Engineer: What is the target, and where does the binder sit?

Analyst: It is an Actinomycetes protein containing a response regulator receiver domain. The site is mainly the helices bearing residues 11–24 and 106–114, with adjoining loops and strands. All structures and outcomes here are computed predictions, not measurements.

Engineer: The target sequence is: MATVLIVEDDPLIASFIQKALVRRGHDVEWVQTGKAALDRIDKTGVDLQLLDLGLPDIDGLDVLRQLKERGDQTPVIVITSRSDPVDRSKAESFGVKAYLTKPFPLADLFALVDAAL

The starting antibody Fv is: VH: EVQLLESGGGVVQPGGSLRLSCAASGFTFDDYNMNWVRQAPGRGLEWVSAIIVRGGNTYYADSVKGRFTISRDNSKNTLYLQMNSLRAEDTAVYYCAKENFDPNSWFPDFNIKYWGQGTLVTVSS VL: DIVMTQSPLSLPVTPGEPASISCRSSQSLVDRGGNTYLDWYLQKPGQSPQLLIYLVSNRASGVPDRFSGSGSGTDFTLKISRVEAEDVGVYYCMQNIQLHYTFGQGTRLEIK

The predicted pose of the binder on its target:
């Protein structure tokens, strides 16, 4: 069992991911903004972050940059509709565990989460 | 092909114990949540217990909590239900049931699609 | 536990006629994202239960299109547009919003 933080502003998508991971025995928390994600990570106890890049307040790539500057070691899987190779390359430069484009098969989500933990 | 085969049912006195087994095949057992559901003679379905993949979290209906223990042996692809302090009300056919989802969809449609044929537990005379 | 209440409990139907079964839950079955977790099962005589409808309105594989599900929140309906002899059995609704599943009491559908 792990504590997974979903960073996603679309309630439908967040609820899909939450339902799936709760059914796999994980604790799941959900925030809707990049600032809320940074605040939650600072309080520790998050084992994995699922991060959308398209957030309403700050770009998810800026969330990754700030976490790197803080020395944060929390594993990150990017889950996003953004398919631009530049975005993928930037996320990879911050050491994310994986980059998963929406929509995705449940099998892929489960495999990536298992591998990151 | 998913197959679930229950065993271990029988006649037992009130206060007695039984252990039910469910042999599973045709899927990667470790990757799925498993359930027990029972049906008393002439009565409706009652969910009894669930066990989560790998993590081992267990859940019980209030009617059996403290008396029944669900477990799994992933090396043997076998689900168990240890039933202690049995009562006449526990008389039922017990079904082993596999939770299902579409691995190729992102839509989380978890449901109980696959059921065994059941094993009868009769408590008392 | 979420209580699931079905009506009617007994449903005699003339072949070829429609049938309707109601299910009510004691709590909302809608999650934070707006998804609704209500399933229907059919147990034919002498058989194990089989999944009929999932997530309110989606037919399981092999289920004829004369079966349809609808509803929202706490009130749900299963409809059979034209009942056939093979439809005889007991129909159950089930909530799966929790890992604590609960079934309705069952509706016995019979040909009269």
């Amino acid at each position: 069992m792990a504590t997974v933080l979903i960073v996603e502003d679309d309630p439908l998508i967040a609820s899909f991911i939450q339902k799936a991971l709760v059914r796999r025995g994980h604790d799941v928390e959900w925030v809707q903004t990049g600032k809320a994600a940074l605040d939650r990570i600072d309080k520790t106890g998050v084992d994995l972050q699922l991060l959308d890049l398209g957030l309403p307040d700050i770009d998810g790539l800026d969330v990754l940059r700030q976490l790197k500057e803080r020395g944060d070691q929390t594993p990150v899987i990017v889950i996003t509709s953004r398919s631009d190779p530049v975005d993928r390359s930037k996320a990879e430069s911050f050491g994310v565990k994986a980059y998963l484009t929406k929509p995705f098969p449940l099998a892929d989500l489960f495999a990536l989460v298992d591998a990151a933990l | 092909e998913v197959q679930l085969l229950e065993s271990g049912g029988g006649v037992v006195q009130p206060g007695g114990s039984l252990r039910l087994s469910c042999a599973a095949s045709g899927f990667t057992f470790d990757d799925y949540n498993m359930n027990w559901v029972r049906q008393a003679p002439g009565r409706g379905l009652e969910w009894v217990s669930a066990i989560i993949v790998r993590g081992g979290n267990t859940y019980y209906a209030d009617s059996v909590k403290g008396r029944f223990t669900i477990s799994r042996d992933n090396s043997k692809n076998t689900l168990y239900l240890q039933m202690n302090s049995l009562r006449a009300e526990d008389t039922a056919v017990y079904y082993c049931a596999k939770e299902n989802f579409d691995p190729n969809s992102w839509f989380p449609d978890f449901n109980i699609k696959y059921w065994g044929q059941g094993t009868l537990v009769t408590v008392s005379s | 536990d979420i209580v699931m209440t079905q009506s009617p409990l007994s449903l005699p139907v003339t072949p070829g006629e429609p049938a309707s079964i109601s299910c009510r839950s004691s709590q909302s079955l809608v999650d934070r994202g707006g998804n609704t977790y209500l399933d229907w099962y059919l147990q034919k005589p002498g058989q194990s239960p089989q999944l009929l409808i999932y997530l309110v309105s989606n037919r399981a594989s092999g289920v004829p299109d004369r079966f349809s599900g609808s509803g929202s929140g706490t009130d749900f309906t299963l409809k059979i547009s034209r009942v056939e002899a093979e439809d005889v059995g007991v129909y159950y609704c089930m909530q799966n919003i929790q890992l604590h599943y609960t079934f309705g009491q069952g509706t016995r559908l019979e040909i009269k």

Numbering is sequential along each chain. H: and L: mark the heavy and light chains, and target residues have no prefix.

Can you help me understand how H:S105V with L:Q98W affects recognition? H:S105 makes a backbone hydrogen bond with L106, and L:Q98 grazes R23.

Analyst: Predicted recognition suffers, so the starting design remains the current lead. Both replacements only skim the target, and the L106 bond disappears. Branched valine may suit that backbone geometry poorly, though either change could be responsible.

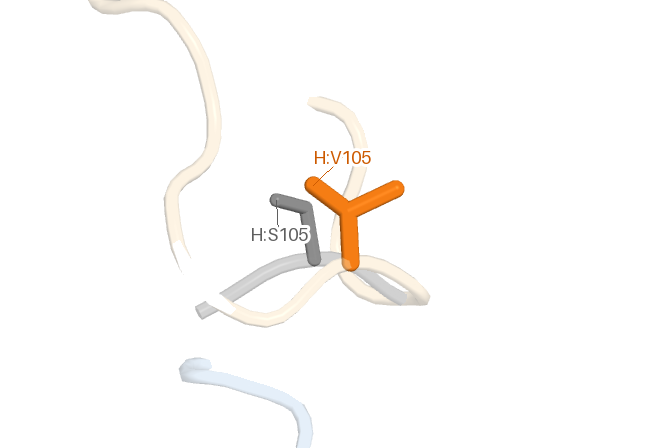
H:S105V is shown with no target residue near enough to draw; close-ups colour old side chains gray, new ones orange and target residues blue. These views use one predicted model apiece and draw its polar contacts as dashes; only those that persist from model to model count as bonds in the text.

Engineer: Is the H:F101Y mutant a weaker or stronger partner? The phenylalanine rests against L106 and F110.

Analyst: Stronger, the prediction says, and it becomes the current lead. Tyrosine keeps the same hydrophobic partners, so the contacts don't explain the gain.

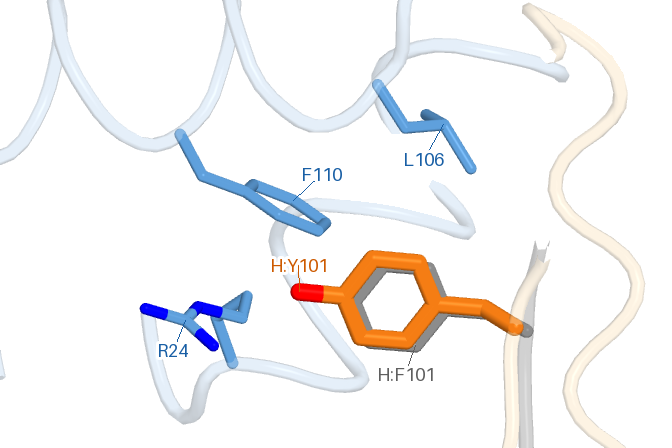
H:F101Y is shown with R24, L106 and F110.

Engineer: How would binding shift with L:Y37S, whose ring lies against K19?

Analyst: It is expected to weaken. Serine hydrogen-bonds to K19, but H:P108 loses its packing there. One polar bond probably cannot replace a ring covering lysine's hydrocarbon stem.

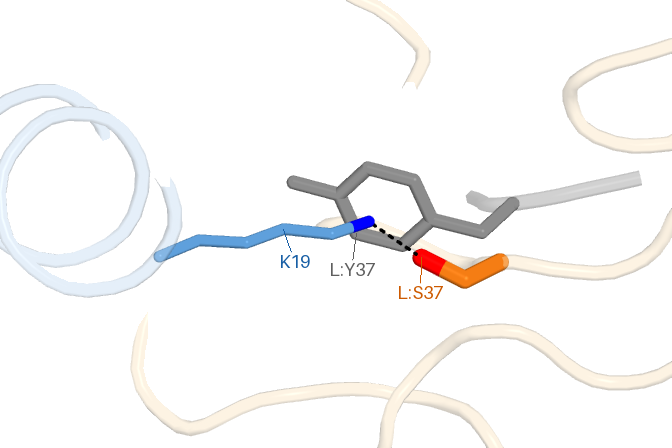
L:Y37S is shown with K19.

Engineer: How's binding affected by H:D31E with H:N33V? H:D31 hydrogen-bonds to R24 through its own backbone, and H:N33 to R23's backbone.

Analyst: Positively, in the prediction, and both carry forward. H:E31 forms a salt bridge with R24, while H:V33 and nearby H:I52 and H:V53 pack against R23. Glutamate's longer reach and nonpolar cover for the arginine stem may both help.

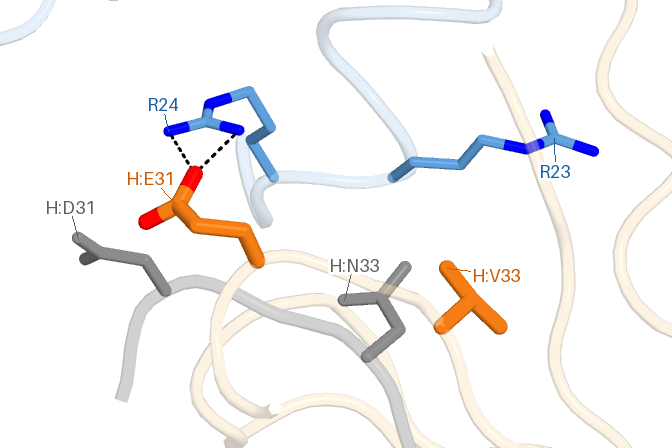
H:D31E and H:N33V are shown with R23 and R24.

Engineer: What do H:N57K and H:F107L together do to recognition? H:N57 brushes M1 and G25, while H:F107 contacts L12 and F16.

Analyst: Predicted recognition improves, making this the current lead. H:K57 bonds to G25's backbone and forms a salt bridge with D27, and H:L107 settles against I13 and F16. Either the charge pairing or the hydrophobic fit could account for it.

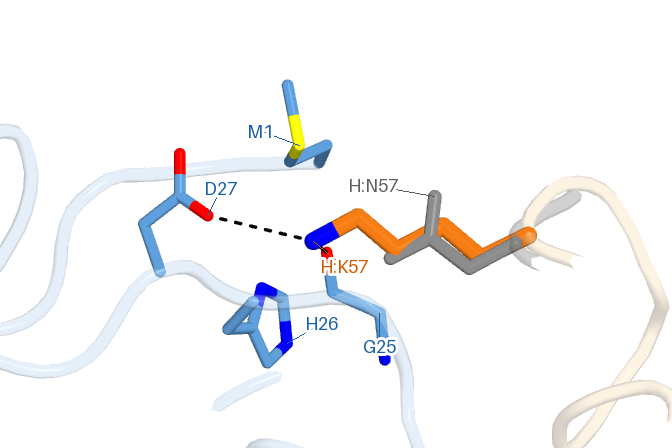
H:N57K is shown with M1, G25, H26 and D27.

Engineer: Does H:N104Y make a weaker or stronger partner? The asparagine just reaches P105.

Analyst: Neither, by the prediction, so it isn't kept. Tyrosine also only grazes P105, suggesting a peripheral position.

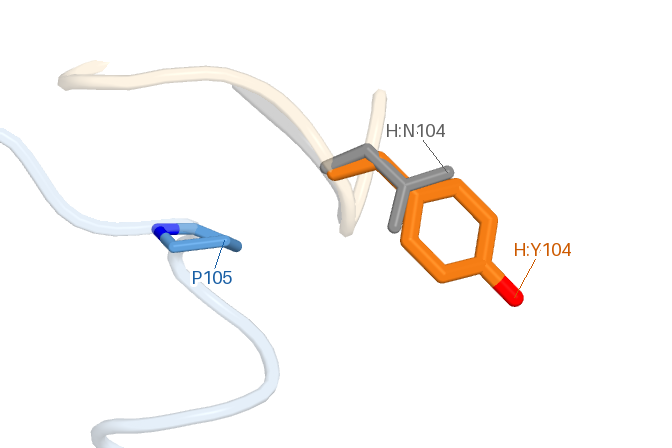
H:N104Y is shown with P105.

Engineer: How would binding shift with H:P103G and L:D31L? H:P103 makes backbone bonds with L106 and A107, and L:D31 hydrogen-bonds to S15.

Analyst: No real shift is predicted, and the current lead stands. Glycine keeps those backbone bonds, which apparently don't need proline's ring. Leucine trades a polar contact for packing against S15 and K19.

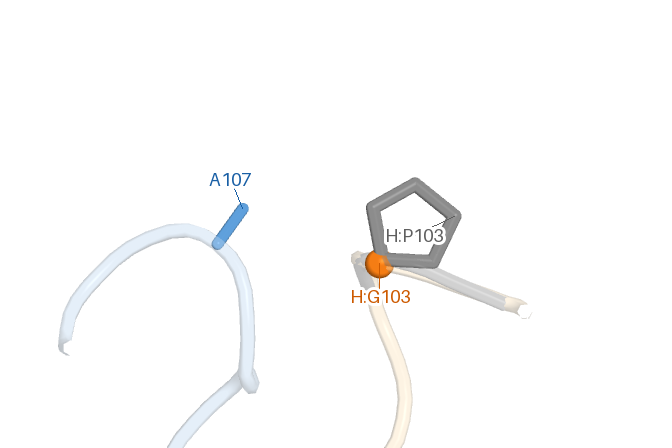
H:P103G is shown with A107.

Engineer: How's binding affected by H:L107N with L:G33W? H:L107 contacts I13 and F16, while L:G33 skims P11, L12 and S15.

Analyst: Very negatively, in the model. Asparagine hardly reaches F16. Tryptophan spreads over P11, A14, S15, Q18 and W30, but the binder shifts and H:K57 loses its salt bridge. The added bulk may displace the binder, and asparagine probably suits the hydrophobic patch poorly.

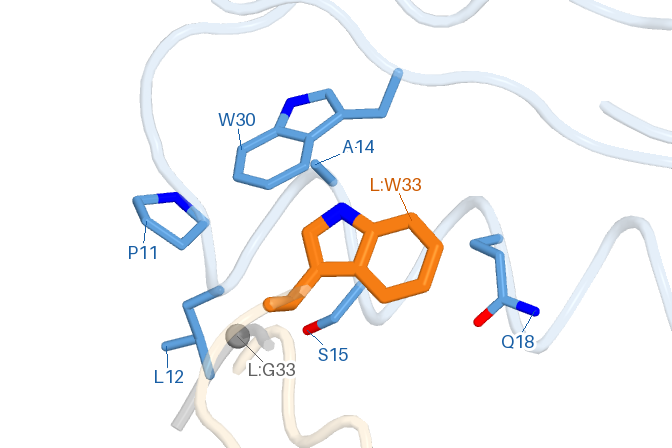
L:G33W is shown with P11, L12, A14, S15, Q18 and W30.

Engineer: Help me understand the effect of H:K57N with L:Y37R. H:K57 engages G25 and D27, and L:Y37 covers K19.

Analyst: Predicted recognition suffers badly, with no reliable placement of the binder to inspect. Plausibly, the mutant forfeits the D27 charge pair while bringing a repelling positive charge toward K19.

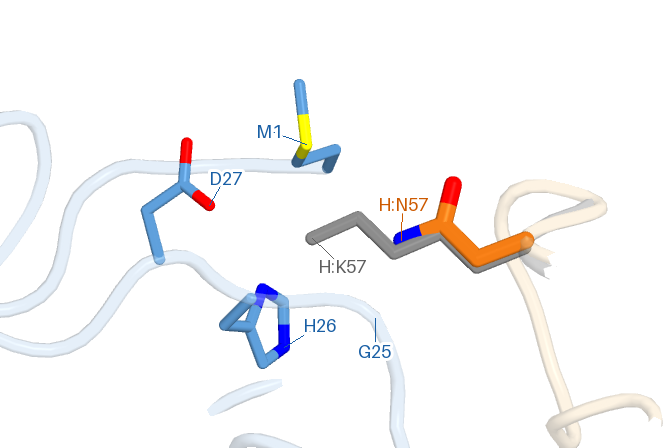
H:K57N, overlaid on the current lead's pose, is shown with M1, G25, H26 and D27.

Engineer: Is H:F110L a weaker or stronger partner? That ring lies across K19, A20 and R23.

Analyst: Weaker, the model suggests. Leucine touches the same residues, though H:K57 loses hold of G25. A broad aromatic face may cover this stretch of helix better.

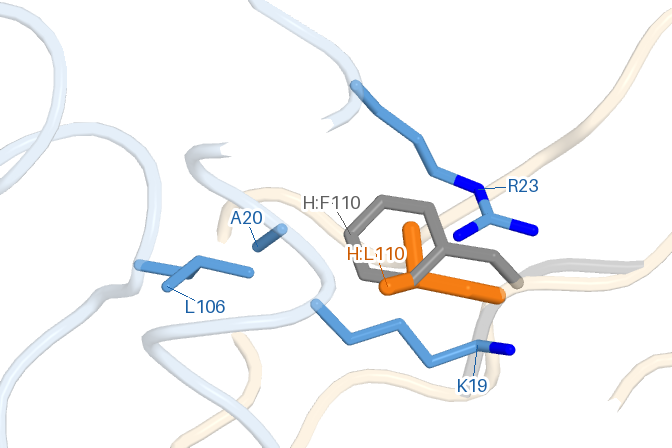
H:F110L is shown with K19, A20, R23 and L106.

Engineer: How would binding shift with H:V33Q and L:L99Q? Both original residues press against R23.

Analyst: It is predicted to weaken sharply. Both glutamines make only glancing contact, and H:L107 comes away from I13. R23 seems to favor nonpolar neighbors along its stem, although the two changes can't be separated.

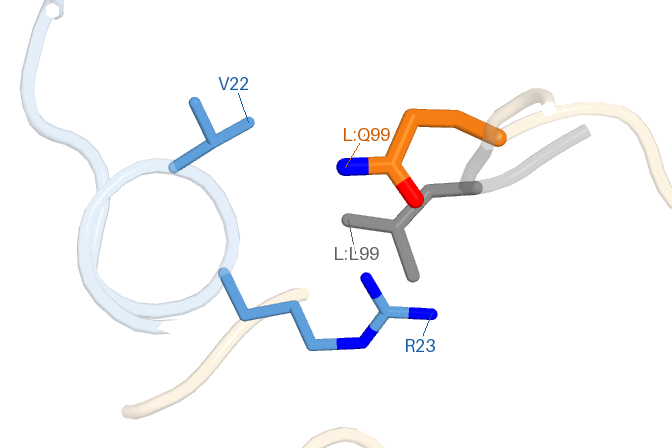
L:L99Q is shown with V22 and R23.

Engineer: How's binding affected by L:I97F? The isoleucine has no consistent target contact.

Analyst: It isn't, really, in the prediction, so the current lead stays. The ring only brushes K19, probably too little to matter.

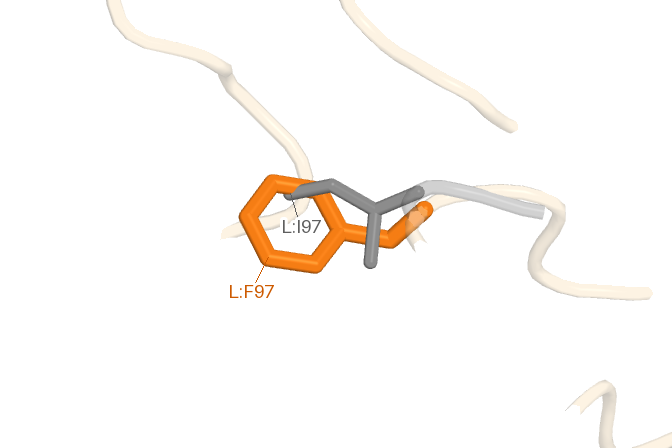
L:I97F is shown with no target residue near enough to draw.

Engineer: What does H:I52D do to recognition? The isoleucine sits against R23.

Analyst: Predicted recognition improves, and this becomes the current lead. Aspartate lies against G25 and forms no salt bridge itself. Elsewhere, H:R54 bonds to R24's backbone and L:D31 pairs with K19, while H:K57 loses its hydrogen bond to G25. The gain may be indirect, perhaps from an acid steadying a positively charged loop.

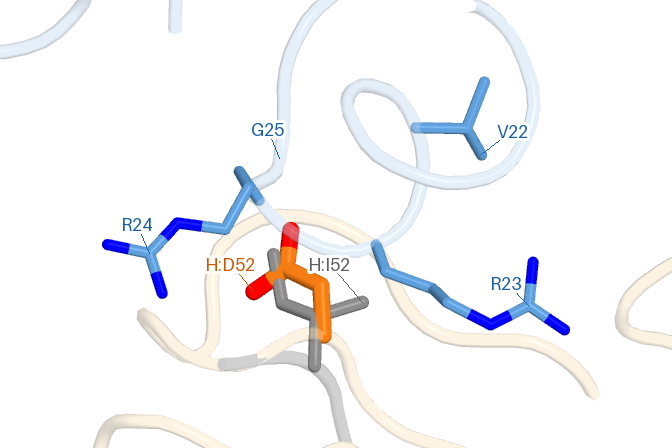
H:I52D is shown with V22, R23, R24 and G25.

Engineer: Is H:K57M with H:P103M a weaker or stronger partner? H:K57 contacts M1, G25 and D27, and H:P103 makes backbone bonds with L106 and A107.

Analyst: Much weaker, by the prediction. H:M57 keeps only G25, while H:M103 packs against F16, F104 and L106 but loses the backbone bonds. H:S105's bond and H:E31's salt bridge also go. The new hydrophobic contact apparently cannot repay these polar losses.

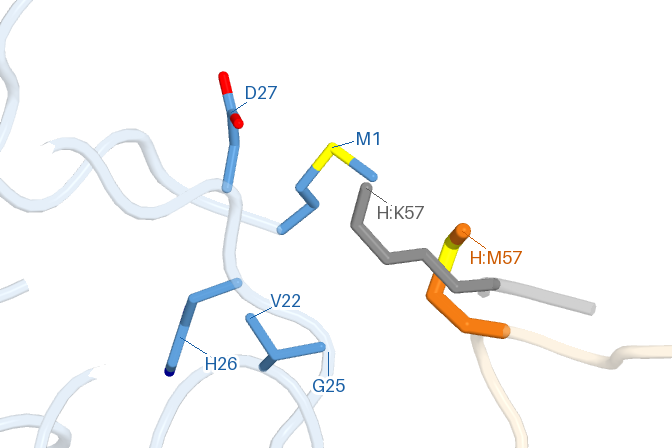
H:K57M is shown with M1, V22, G25, H26 and D27.

Engineer: How would binding shift with H:D30T? The aspartate just grazes R24.

Analyst: It is expected to hold steady, and the change isn't kept. Threonine grazes R24 too, so this charge probably contributes little.

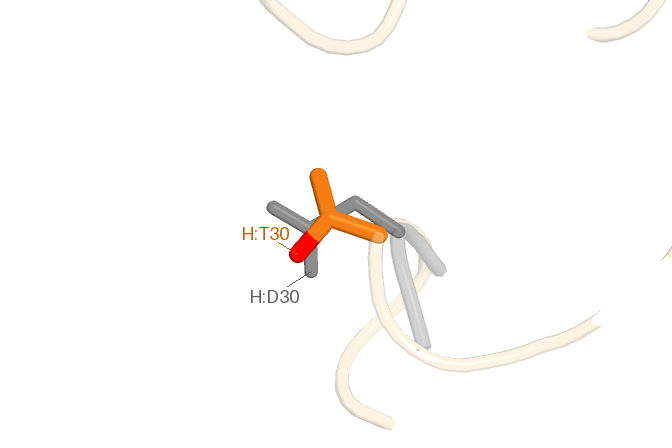
H:D30T is shown with no target residue near enough to draw.

Engineer: How's binding affected by H:V53I? The valine packs against R23 and R24 and makes a backbone bond with R23.

Analyst: Hardly at all, in the model, so valine stays. Isoleucine keeps the bond and the R24 packing, which may be what matters here.

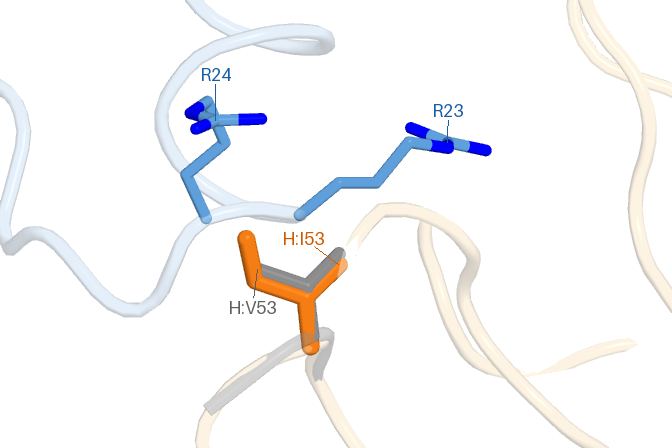
H:V53I is shown with R23 and R24.

Engineer: Can you explain how H:Y101H with L:R32S affects recognition? H:Y101 rests on L106 and F110, and L:R32 on W30.

Analyst: Predicted recognition suffers. Histidine contacts F16 and L106 but leaves F110, and serine scarcely reaches W30. The H:P103 bond to A107 and the H:S105 bond to L106 are lost too. Both replacements may be too small for their surfaces.

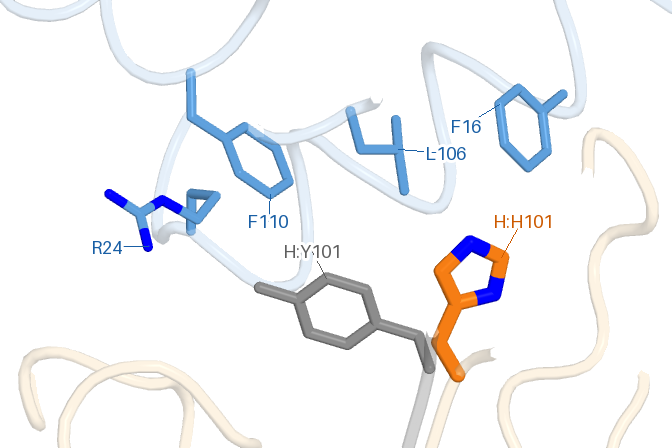
H:Y101H is shown with F16, R24, L106 and F110.

Engineer: Which design comes out best?

Analyst: The one carrying H:D31E, H:N33V, H:I52D, H:N57K, H:F101Y and H:F107L, with the light chain unchanged. It is predicted to bind far better than the start, with a confidently modelled interface.

Its sequence is: VH: EVQLLESGGGVVQPGGSLRLSCAASGFTFDEYVMNWVRQAPGRGLEWVSAIDVRGGKTYYADSVKGRFTISRDNSKNTLYLQMNSLRAEDTAVYYCAKENYDPNSWLPDFNIKYWGQGTLVTVSS VL: DIVMTQSPLSLPVTPGEPASISCRSSQSLVDRGGNTYLDWYLQKPGQSPQLLIYLVSNRASGVPDRFSGSGSGTDFTLKISRVEAEDVGVYYCMQNIQLHYTFGQGTRLEIK

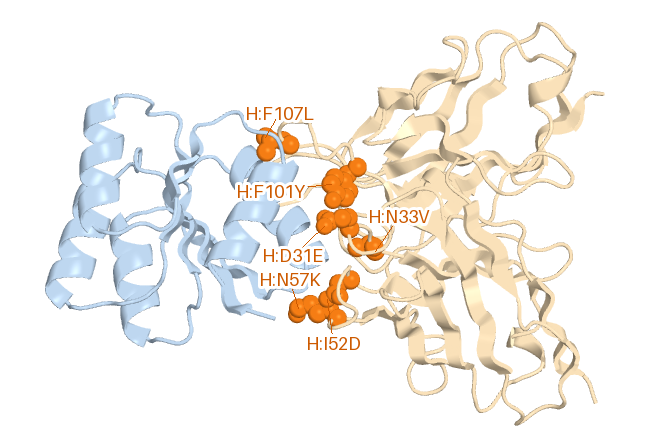
The whole complex shows the target in pale blue, the binder in pale orange and side chains differing from the start as orange spheres.

Engineer: So what does this target want from a binder?

Analyst: The predictions favor hydrophobic cover for I13, F16, L106 and F110, supplied by H:Y101, H:W106 and H:L107, alongside backbone bonds from H:P103 and H:S105 to the helix starting at L106. Around K19 and R23, they favor aromatic rings at L:Y37 and H:F110 and nonpolar side chains at H:V33 and L:L99. They also favor opposite charges: H:E99 with R23, H:E31 with R24, L:D31 with K19, H:K57 with D27 and H:R54 with D114, plus aspartate at H:52 beside G25.

They argue against shrinking those two rings. More tentatively, since these changes came in pairs, they disfavor polar replacements at H:33, H:107 or L:99, bulk at L:33 or H:103, positive charge facing K19, and losing the lysine beside D27.